# Side-chain replacements in a minibinder for a Uma2 family endonuclease

The target is a Uma2 family endonuclease from Dyadobacter, possibly a single domain of it.

Target sequence: MYLGSWLLQKGIKGKVFDSSAGFTLPNSAVRSPDFSWIRLEKWAALPGNDKEKFAHICPDFVIEVRSKSDSVKFLKNKMQEYVENGCELSWLIDRFNQKVYIYQPDLPVIEHHHFDFQLSGEPLFPGFEINLHEIENS

Starting binder sequence: GKKLSGSEAAKALAKFERRKKYLIAYLENYARNNGGDKDALKAVEQIKSLTMEELDEFIELWSELQKLREALGQSFVSPLEALEKYNEVQAERQ

Folding the sequences together gives this model.
């Protein structure tokens, strides 16, 4: 929720969802990311009935935060699935191993092995950076 | 020869610009967090100068290195490390 306010404060327009929302991806998988964002024009193009539940759309931006019960491998596969199905930027945050994995279409995965850096939203969110502690504190 | 429609050319250019922009942002951030690392700053300038074909070639090499490292249970290949390898390959072609 605070991340959605952050995007709006930076003038980044779109629909924000928490883990209560689900999406039917082009490959027919149904996923509920911890955080997702869909650019306004893409969301507006959906039929109204599709917006009600499990919209047939892949979010443009996804964040998954690893819970203790999640395997890193399972989450990595899910993050790769998002980008293969149209997601433009995905972050996997593993606070147990102090790692962040950044997925983008057509680029190898970028890994950060500590949390002392500003996480960039480029190129999807020009000029946007966020401290990971701000994500954890919201 | 590849023949691209105007729409396909625009998408390819947008993809090229997006990839380049992200790599530059990553390397600039890395340099800032590592005392103005000179190799990272040189890498920024190199990435800026790559043509579309050169960037595609670099990304493909990086992806191959990453797959190899994963198959061997080894560590992540950073953009700096990948660029070093790319430069070695280009030098061997001469």
């Amino acid at each position: 929720m605070y991340l959605g306010s952050w995007l709006l404060q930076k003038g980044i327009k779109g629909k924000v969802f928490d883990s209560s929302a689900g999406f039917t991806l082009p490959n027919s998988a149904v996923r509920s990311p911890d955080f997702s964002w869909i650019r306004l024009e893409k969301w507006a193009a959906l039929p109204g009935n599709d917006k009600e539940k499990f919209a047939h759309i892949c979010p443009d931006f996804v964040i998954e935060v690893r819970s203790k019960s999640d395997s890193v491998k399972f989450l990595k596969n899910k993050m790769q699935e998002y980008v293969e199905n149209g997601c433009e930027l995905s972050w996997l945050i593993d606070r147990f191993n102090q790692k962040v994995y950044i997925y983008q279409p057509d680029l190898p995965v970028i890994e950060h092995h500590h949390f002392d850096f500003q996480l960039s939203g480029e190129p999807l969110f020009p000029g946007f950076e966020i401290n990971l502690h701000e994500i954890e504190n919201s | 020869g590849k023949k691209l429609s105007g729409s396909e050319a625009a998408k390819a250019l947008a993809k090229f610009e997006r990839r380049k922009k992200y790599l530059i942002a990553y390397l600039e951030n890395y340099a800032r967090n590592n005392g103005g690392d000179k190799d990272a700053l040189k890498a920024v300038e190199q990435i800026k100068s790559l043509t579309m074909e050169e960037l595609d070639e670099f990304i493909e090499l990086w992806s191959e290195l990453q797959k190899l490292r994963e198959a061997l249970g080894q560590s992540f290949v950073s953009p700096l490390e990948a660029l070093e390898k790319y430069n070695e390959v280009q030098a061997e072609r001469q």

All structures and changes in binding described here were predicted by computation, and none was confirmed by measurement.

## Step 1: R18W and R19V

Both replacements lay in helix 1 of the binder. R18 rested against target P123, while R19 touched target L107 and hydrogen-bonded to the backbone of D106. Together, the replacements were predicted to hurt binding, and the starting design remained the current lead.

The variant could not be placed reliably on the target. Valine cannot make arginine's side-chain hydrogen bond, and tryptophan is bulky and rigid, but either replacement could have been responsible.

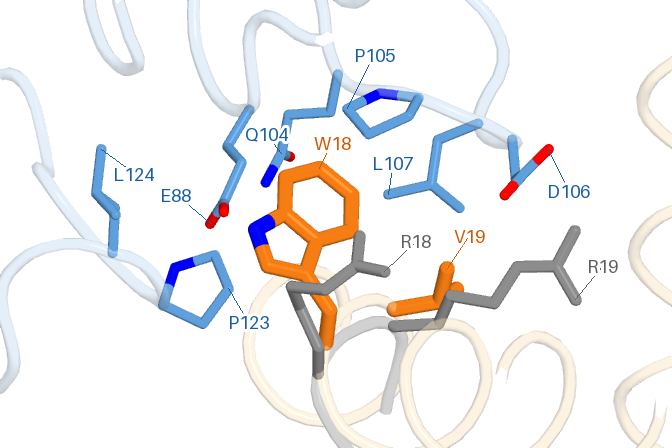
Binder replacements R18W and R19V, overlaid on the earlier design's pose near target D106, L107 and P123, with old side chains gray, new ones orange and target residues blue. Each close-up shows one of several predicted models, with close polar atoms joined by dashes; a bond that most other predictions lack is treated as absent in the text.

## Step 2: Y26R and I59Y

Binder Y26, in helix 1, lay against target I110 and H112, and binder I59, in helix 3, met target L107. Predicted binding was greatly diminished by the pair, which was discarded.

No dependable binding arrangement emerged. Arginine may have suited the nonpolar I110 poorly, or tyrosine may have been too large beside L107.

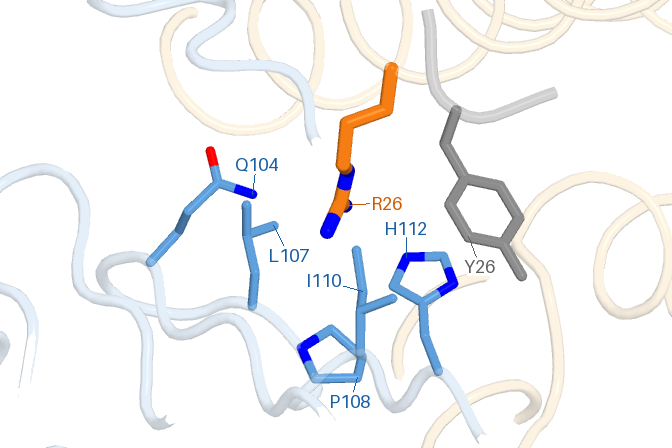
Binder replacement Y26R, with target L107, I110 and H112.

## Step 3: Y22E and R32Y

In binder helix 1, Y22 covered target Q104, L107, I110 and P123, and R32 formed a salt bridge with target E129. Computed affinity decreased sharply after the two replacements, so the current lead stood.

The variant's position on the target was uncertain. It had both acquired a negative charge beside largely nonpolar residues and lost the positive partner of E129, and these effects could not be separated.

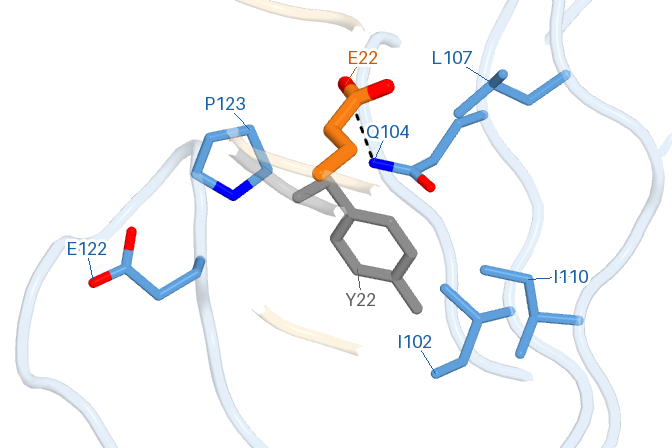
Binder replacement Y22E, with target Q104, L107, I110, E122 and P123.

## Step 4: R32F

Here the binder arginine that paired with target E129 was replaced on its own. In the model, the R32F variant bound less favorably than the current lead and was dropped.

Again no trustworthy pose was found. A phenyl ring offers a carboxylate neither a positive charge nor a conventional hydrogen bond, so loss of the salt bridge was a likely cause.

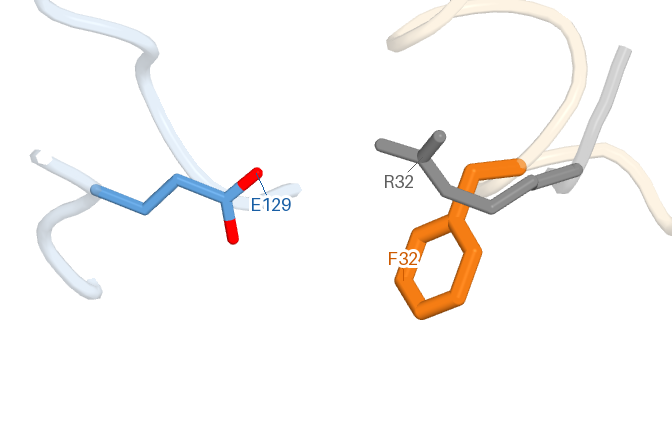
Binder replacement R32F, with target E129.

## Step 5: R32L and S63G

Leucine replaced binder R32, the partner of target E129, and glycine replaced S63, which grazed target P108 from helix 3. The combination was predicted to hurt binding severely and was not kept.

The complex could not be modelled with confidence. Leucine, like phenylalanine, cannot form a salt bridge, and glycine may also have destabilized helix 3 through its backbone flexibility.

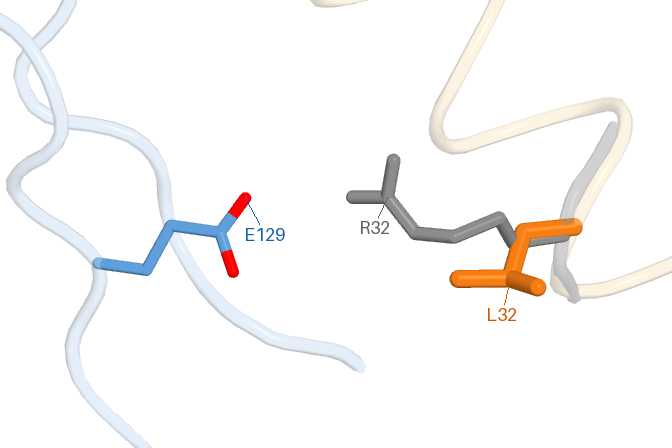
Binder replacement R32L, overlaid on the earlier design's pose beside target E129.

## Step 6: N29Y

Binder N29, in helix 1, made only glancing contact with target F117, Q118 and E129. Predicted binding was essentially unaffected by N29Y, and the starting design stayed in the lead.

The tyrosine lay against target Q118 and S120 and hydrogen-bonded to the Q118 backbone. Elsewhere, binder P79 lost contact with target I110, which may have offset the gain.

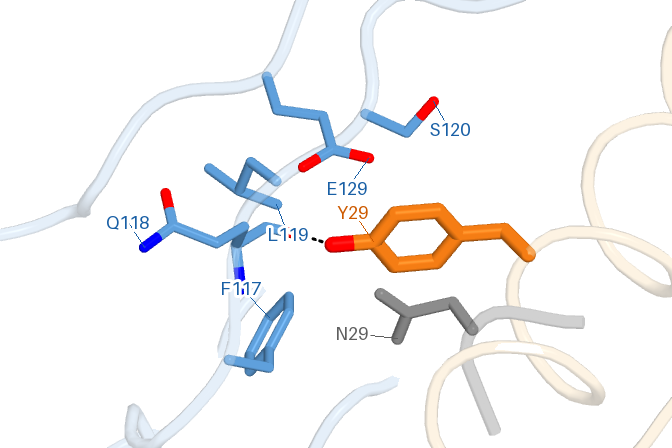
Binder replacement N29Y, with target F117, Q118, S120 and E129.

## Step 7: N29I

The same loosely engaged asparagine, near target F117, Q118 and E129, was next replaced with isoleucine. Computed affinity increased greatly, and this variant became the current lead.

I29 settled against target S120 and E129. Binder R18 gained a salt bridge with target D106 as K15 lost its own, and binder N33 formed a hydrogen bond to target Q118. Binder Y22 and P79 parted from target P123 and I110, respectively. The compact, branched side chain perhaps seated helix 1 better, so the benefit may have owed as much to these shifts as to the local contact.

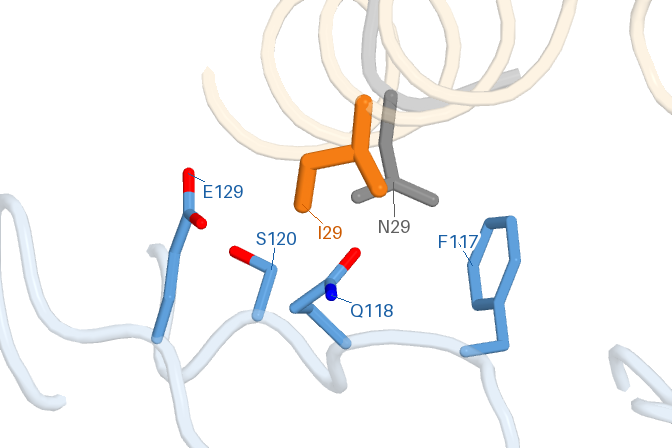
Binder replacement N29I, with target F117, Q118, S120 and E129.

## Step 8: K15M

Binder K15, in helix 1, still touched target D106. The modelled K15M variant bound about as favorably as the current lead and was not adopted.

Methionine only brushed D106. With binder R18 now supplying the salt bridge, the lysine's charge was probably dispensable.

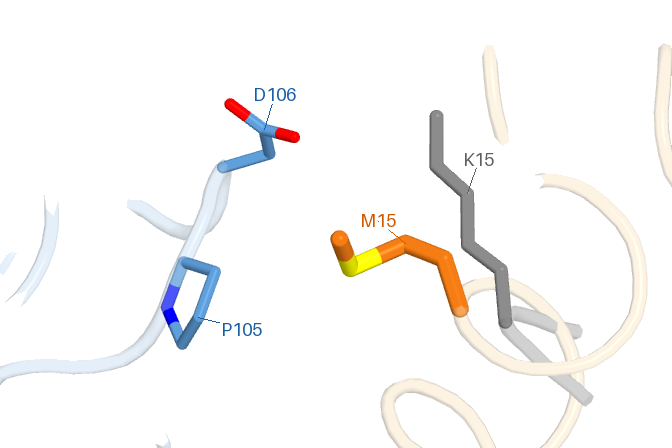
Binder replacement K15M, with target P105 and D106.

## Step 9: R32K

This replacement preserved the positive charge with which binder R32 engaged target E129. It was predicted to hurt binding, and arginine was retained.

Lysine still formed the salt bridge, so the contacts alone did not explain the decline. Arginine's longer reach and its flat guanidinium group, which can donate hydrogen bonds to both carboxylate oxygens, may have mattered. That would also fit the result with phenylalanine.

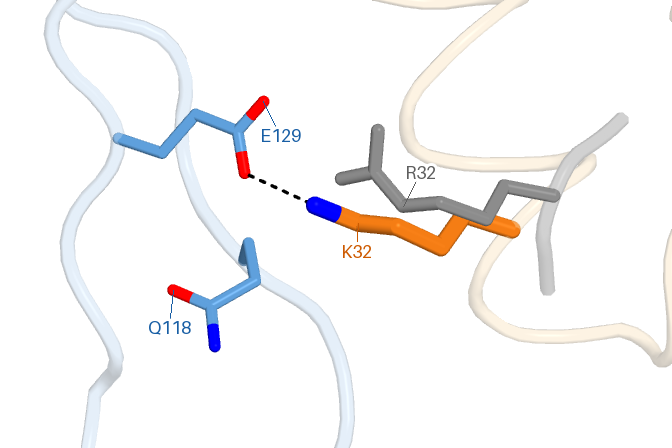
Binder replacement R32K, with target Q118 and E129.

## Step 10: Y22E

Y22E was now examined alone. In the current lead, binder Y22 contacted target Q104, L107, I110 and E122. Predicted binding was diminished by the replacement, which was set aside.

Glutamate kept Q104 and L107 and reached P123, but lost I110 and E122. Binder K15 regained its salt bridge with target D106. A carboxylate was probably unwelcome among nonpolar side chains and close to the target's acidic E88 and E122.

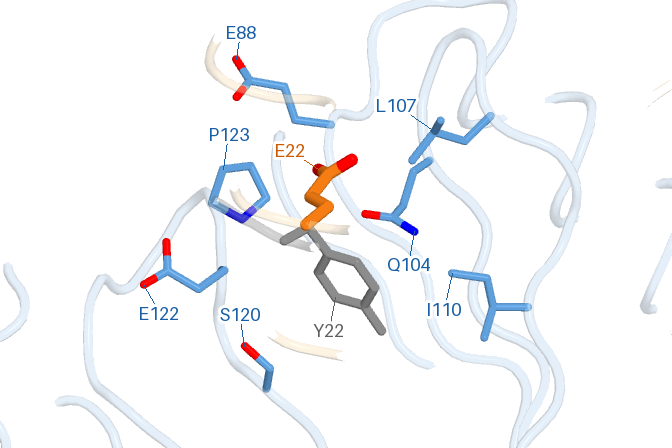
Binder replacement Y22E, with target E88, Q104, L107, I110, E122 and P123.

## Step 11: R18I

Binder R18 formed a salt bridge with target D106 and leaned on P123. Computed affinity was roughly maintained after R18I, leaving the current lead unchanged.

Isoleucine preserved the P123 contact, and binder K15 took over the salt bridge, while binder Y22 drew away from target L107. Taken with K15M, this suggested that either basic residue could serve D106.

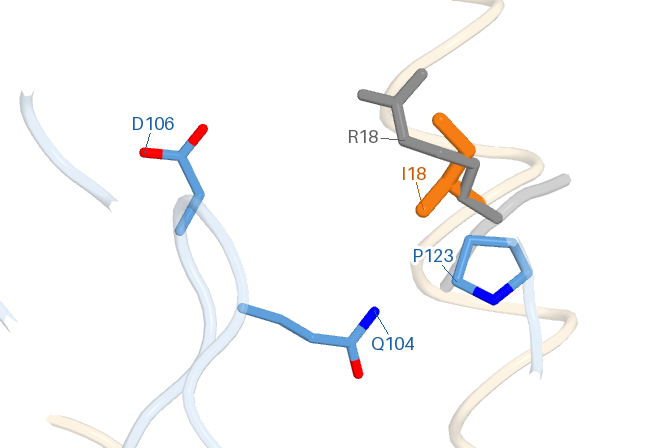
Binder replacement R18I, with target Q104, D106 and P123.

## Step 12: R19T

Binder R19 lay along target D106 and L107 and hydrogen-bonded to the D106 backbone. In the model, the threonine variant bound about as well as the current lead, which was kept.

T19 retained only the L107 contact, and binder F76 shifted from target I110 to H113. The hydrogen bond therefore appeared inessential in this design.

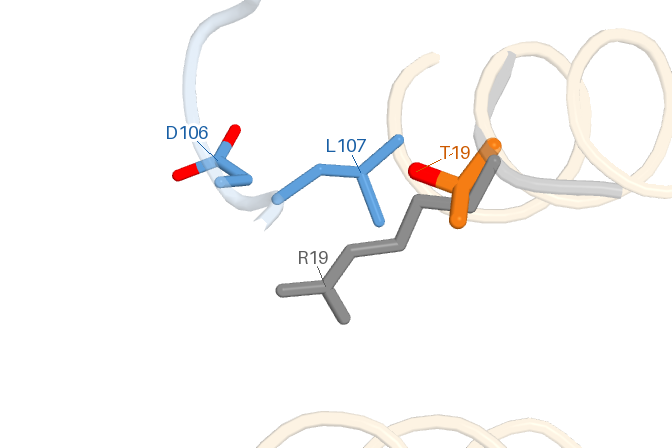
Binder replacement R19T, with target D106 and L107.

## Step 13: I59V

Binder I59, which met target L107 from helix 3, was shortened by a carbon atom. I59V was predicted to help binding and was carried forward in the new lead.

Valine touched the same leucine, so the contacts gave no clear explanation. A smaller side chain may have let the surfaces fit more comfortably, consistent with the poor showing of the pair containing I59Y.

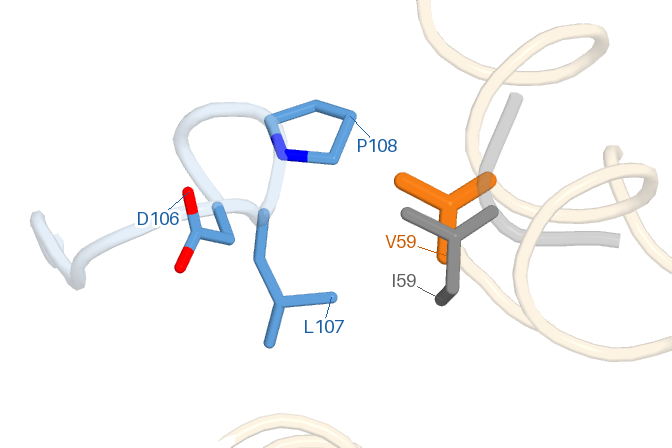
Binder replacement I59V, with target D106, L107 and P108.

## Step 14: I29N, Y30H and F76A

In binder helix 1, I29 touched target Q118, S120 and E129, whereas Y30 had no persistent target contact. F76, in a binder loop, rested on target I110 and E111. Predicted binding was enhanced by the three replacements together, and all entered the current lead.

The restored N29 touched target S120 and now hydrogen-bonded to the Q118 backbone, as did binder N33. H30 made no lasting contact with the target. A76 lay against target E111 and hydrogen-bonded to it through its own backbone, perhaps because removing the ring allowed a closer approach.

Binder Q66 gained contact with target P108. Binder Y22 moved from target I102 and I110 to P123, which binder R18 left. No single replacement could be credited, but isoleucine at position 29 was evidently not required in this setting.

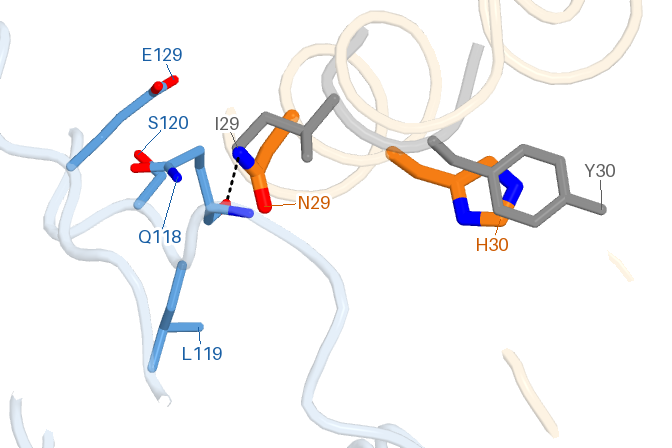
Binder replacements I29N and Y30H, with target Q118, L119, S120 and E129.

## Step 15: Y22N and Q66T

Binder Y22 now contacted target L89, Q104 and P123, and Q66, in helix 3, lay against target P108. Computed affinity increased with this pair, and the variant became the current lead.

N22 touched only Q104, and T66 just skimmed P108. The reduced contact did not account for the gain, nor could the replacements be judged separately. Since a neutral amide was accommodated at position 22, the earlier penalty for Y22E more likely came from its charge than from loss of the ring.

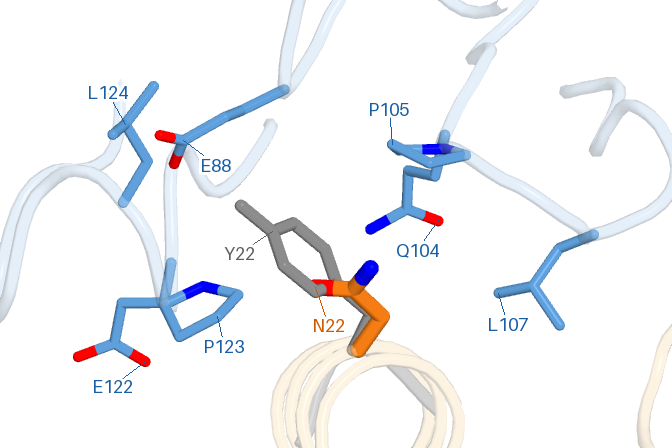
Binder replacement Y22N, with target E88, Q104, E122 and P123.

## Step 16: A76G

Binder A76 touched target E111 and made a backbone hydrogen bond to it. The modelled glycine variant bound about as favorably as the current lead, so alanine stayed.

G76 gave up the packing contact but kept the hydrogen bond, and binder Y26 gained a hydrogen bond to target H112. The main chain seemed to matter more here than the methyl group.

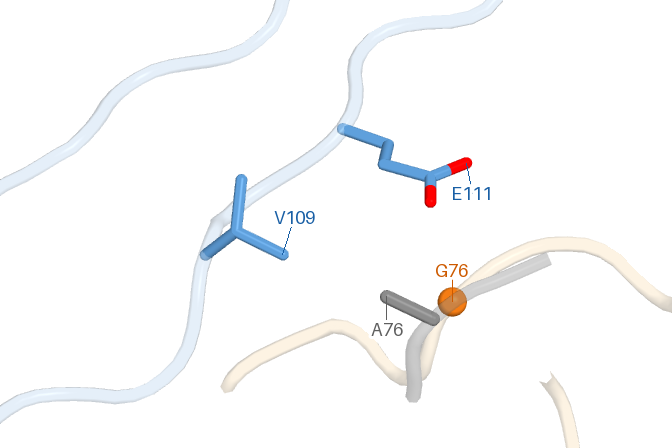
Binder replacement A76G, with target V109 and E111.

## The resulting design

The best design came from step 15. It carried Y22N, Y30H, I59V, Q66T and F76A, with position 29 back at its original asparagine. It was predicted to bind far better than the starting design, and its interface was modelled with confidence.

Final binder sequence: GKKLSGSEAAKALAKFERRKKNLIAYLENHARNNGGDKDALKAVEQIKSLTMEELDEFVELWSELTKLREALGQSAVSPLEALEKYNEVQAERQ

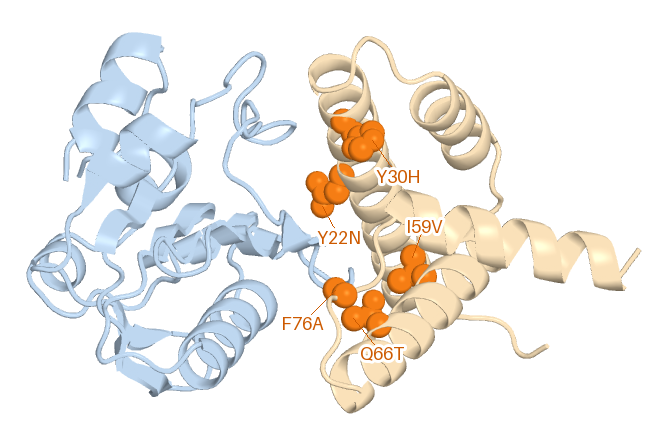
The whole final complex, with the target pale blue, the binder pale orange and side chains that differ from the start shown as orange spheres.

## What the predictions favor for this target

The predictions favored arginine at binder position 32, where it finally paired with both target E122 and E129. Nonpolar residues and even lysine are best avoided there. Nearby, binder N29 and N33 hydrogen-bonded to the target's Q118 backbone. Position 29 depended on context, and isoleucine also served well.

The target's nonpolar L107, P108 and I110 were covered by binder L23, Y26, V59, W62 and P79. Valine was preferred to isoleucine at position 59, and the pairing of Y26R with I59Y was strongly disfavored. L23, W62 and P79 were never varied, so their importance rested on modelled contacts alone, as did that of the salt bridge from binder E70 to target K76.

Target D106 appeared to need only one basic partner, at binder position 15 or 18. Threonine was tolerated at position 19, although R18W with R19V was unfavorable. At binder position 76, alanine or glycine allowed a backbone hydrogen bond to target E111. At binder position 22, the predictions favored a neutral side chain, with asparagine sufficient, and argued against a negative charge.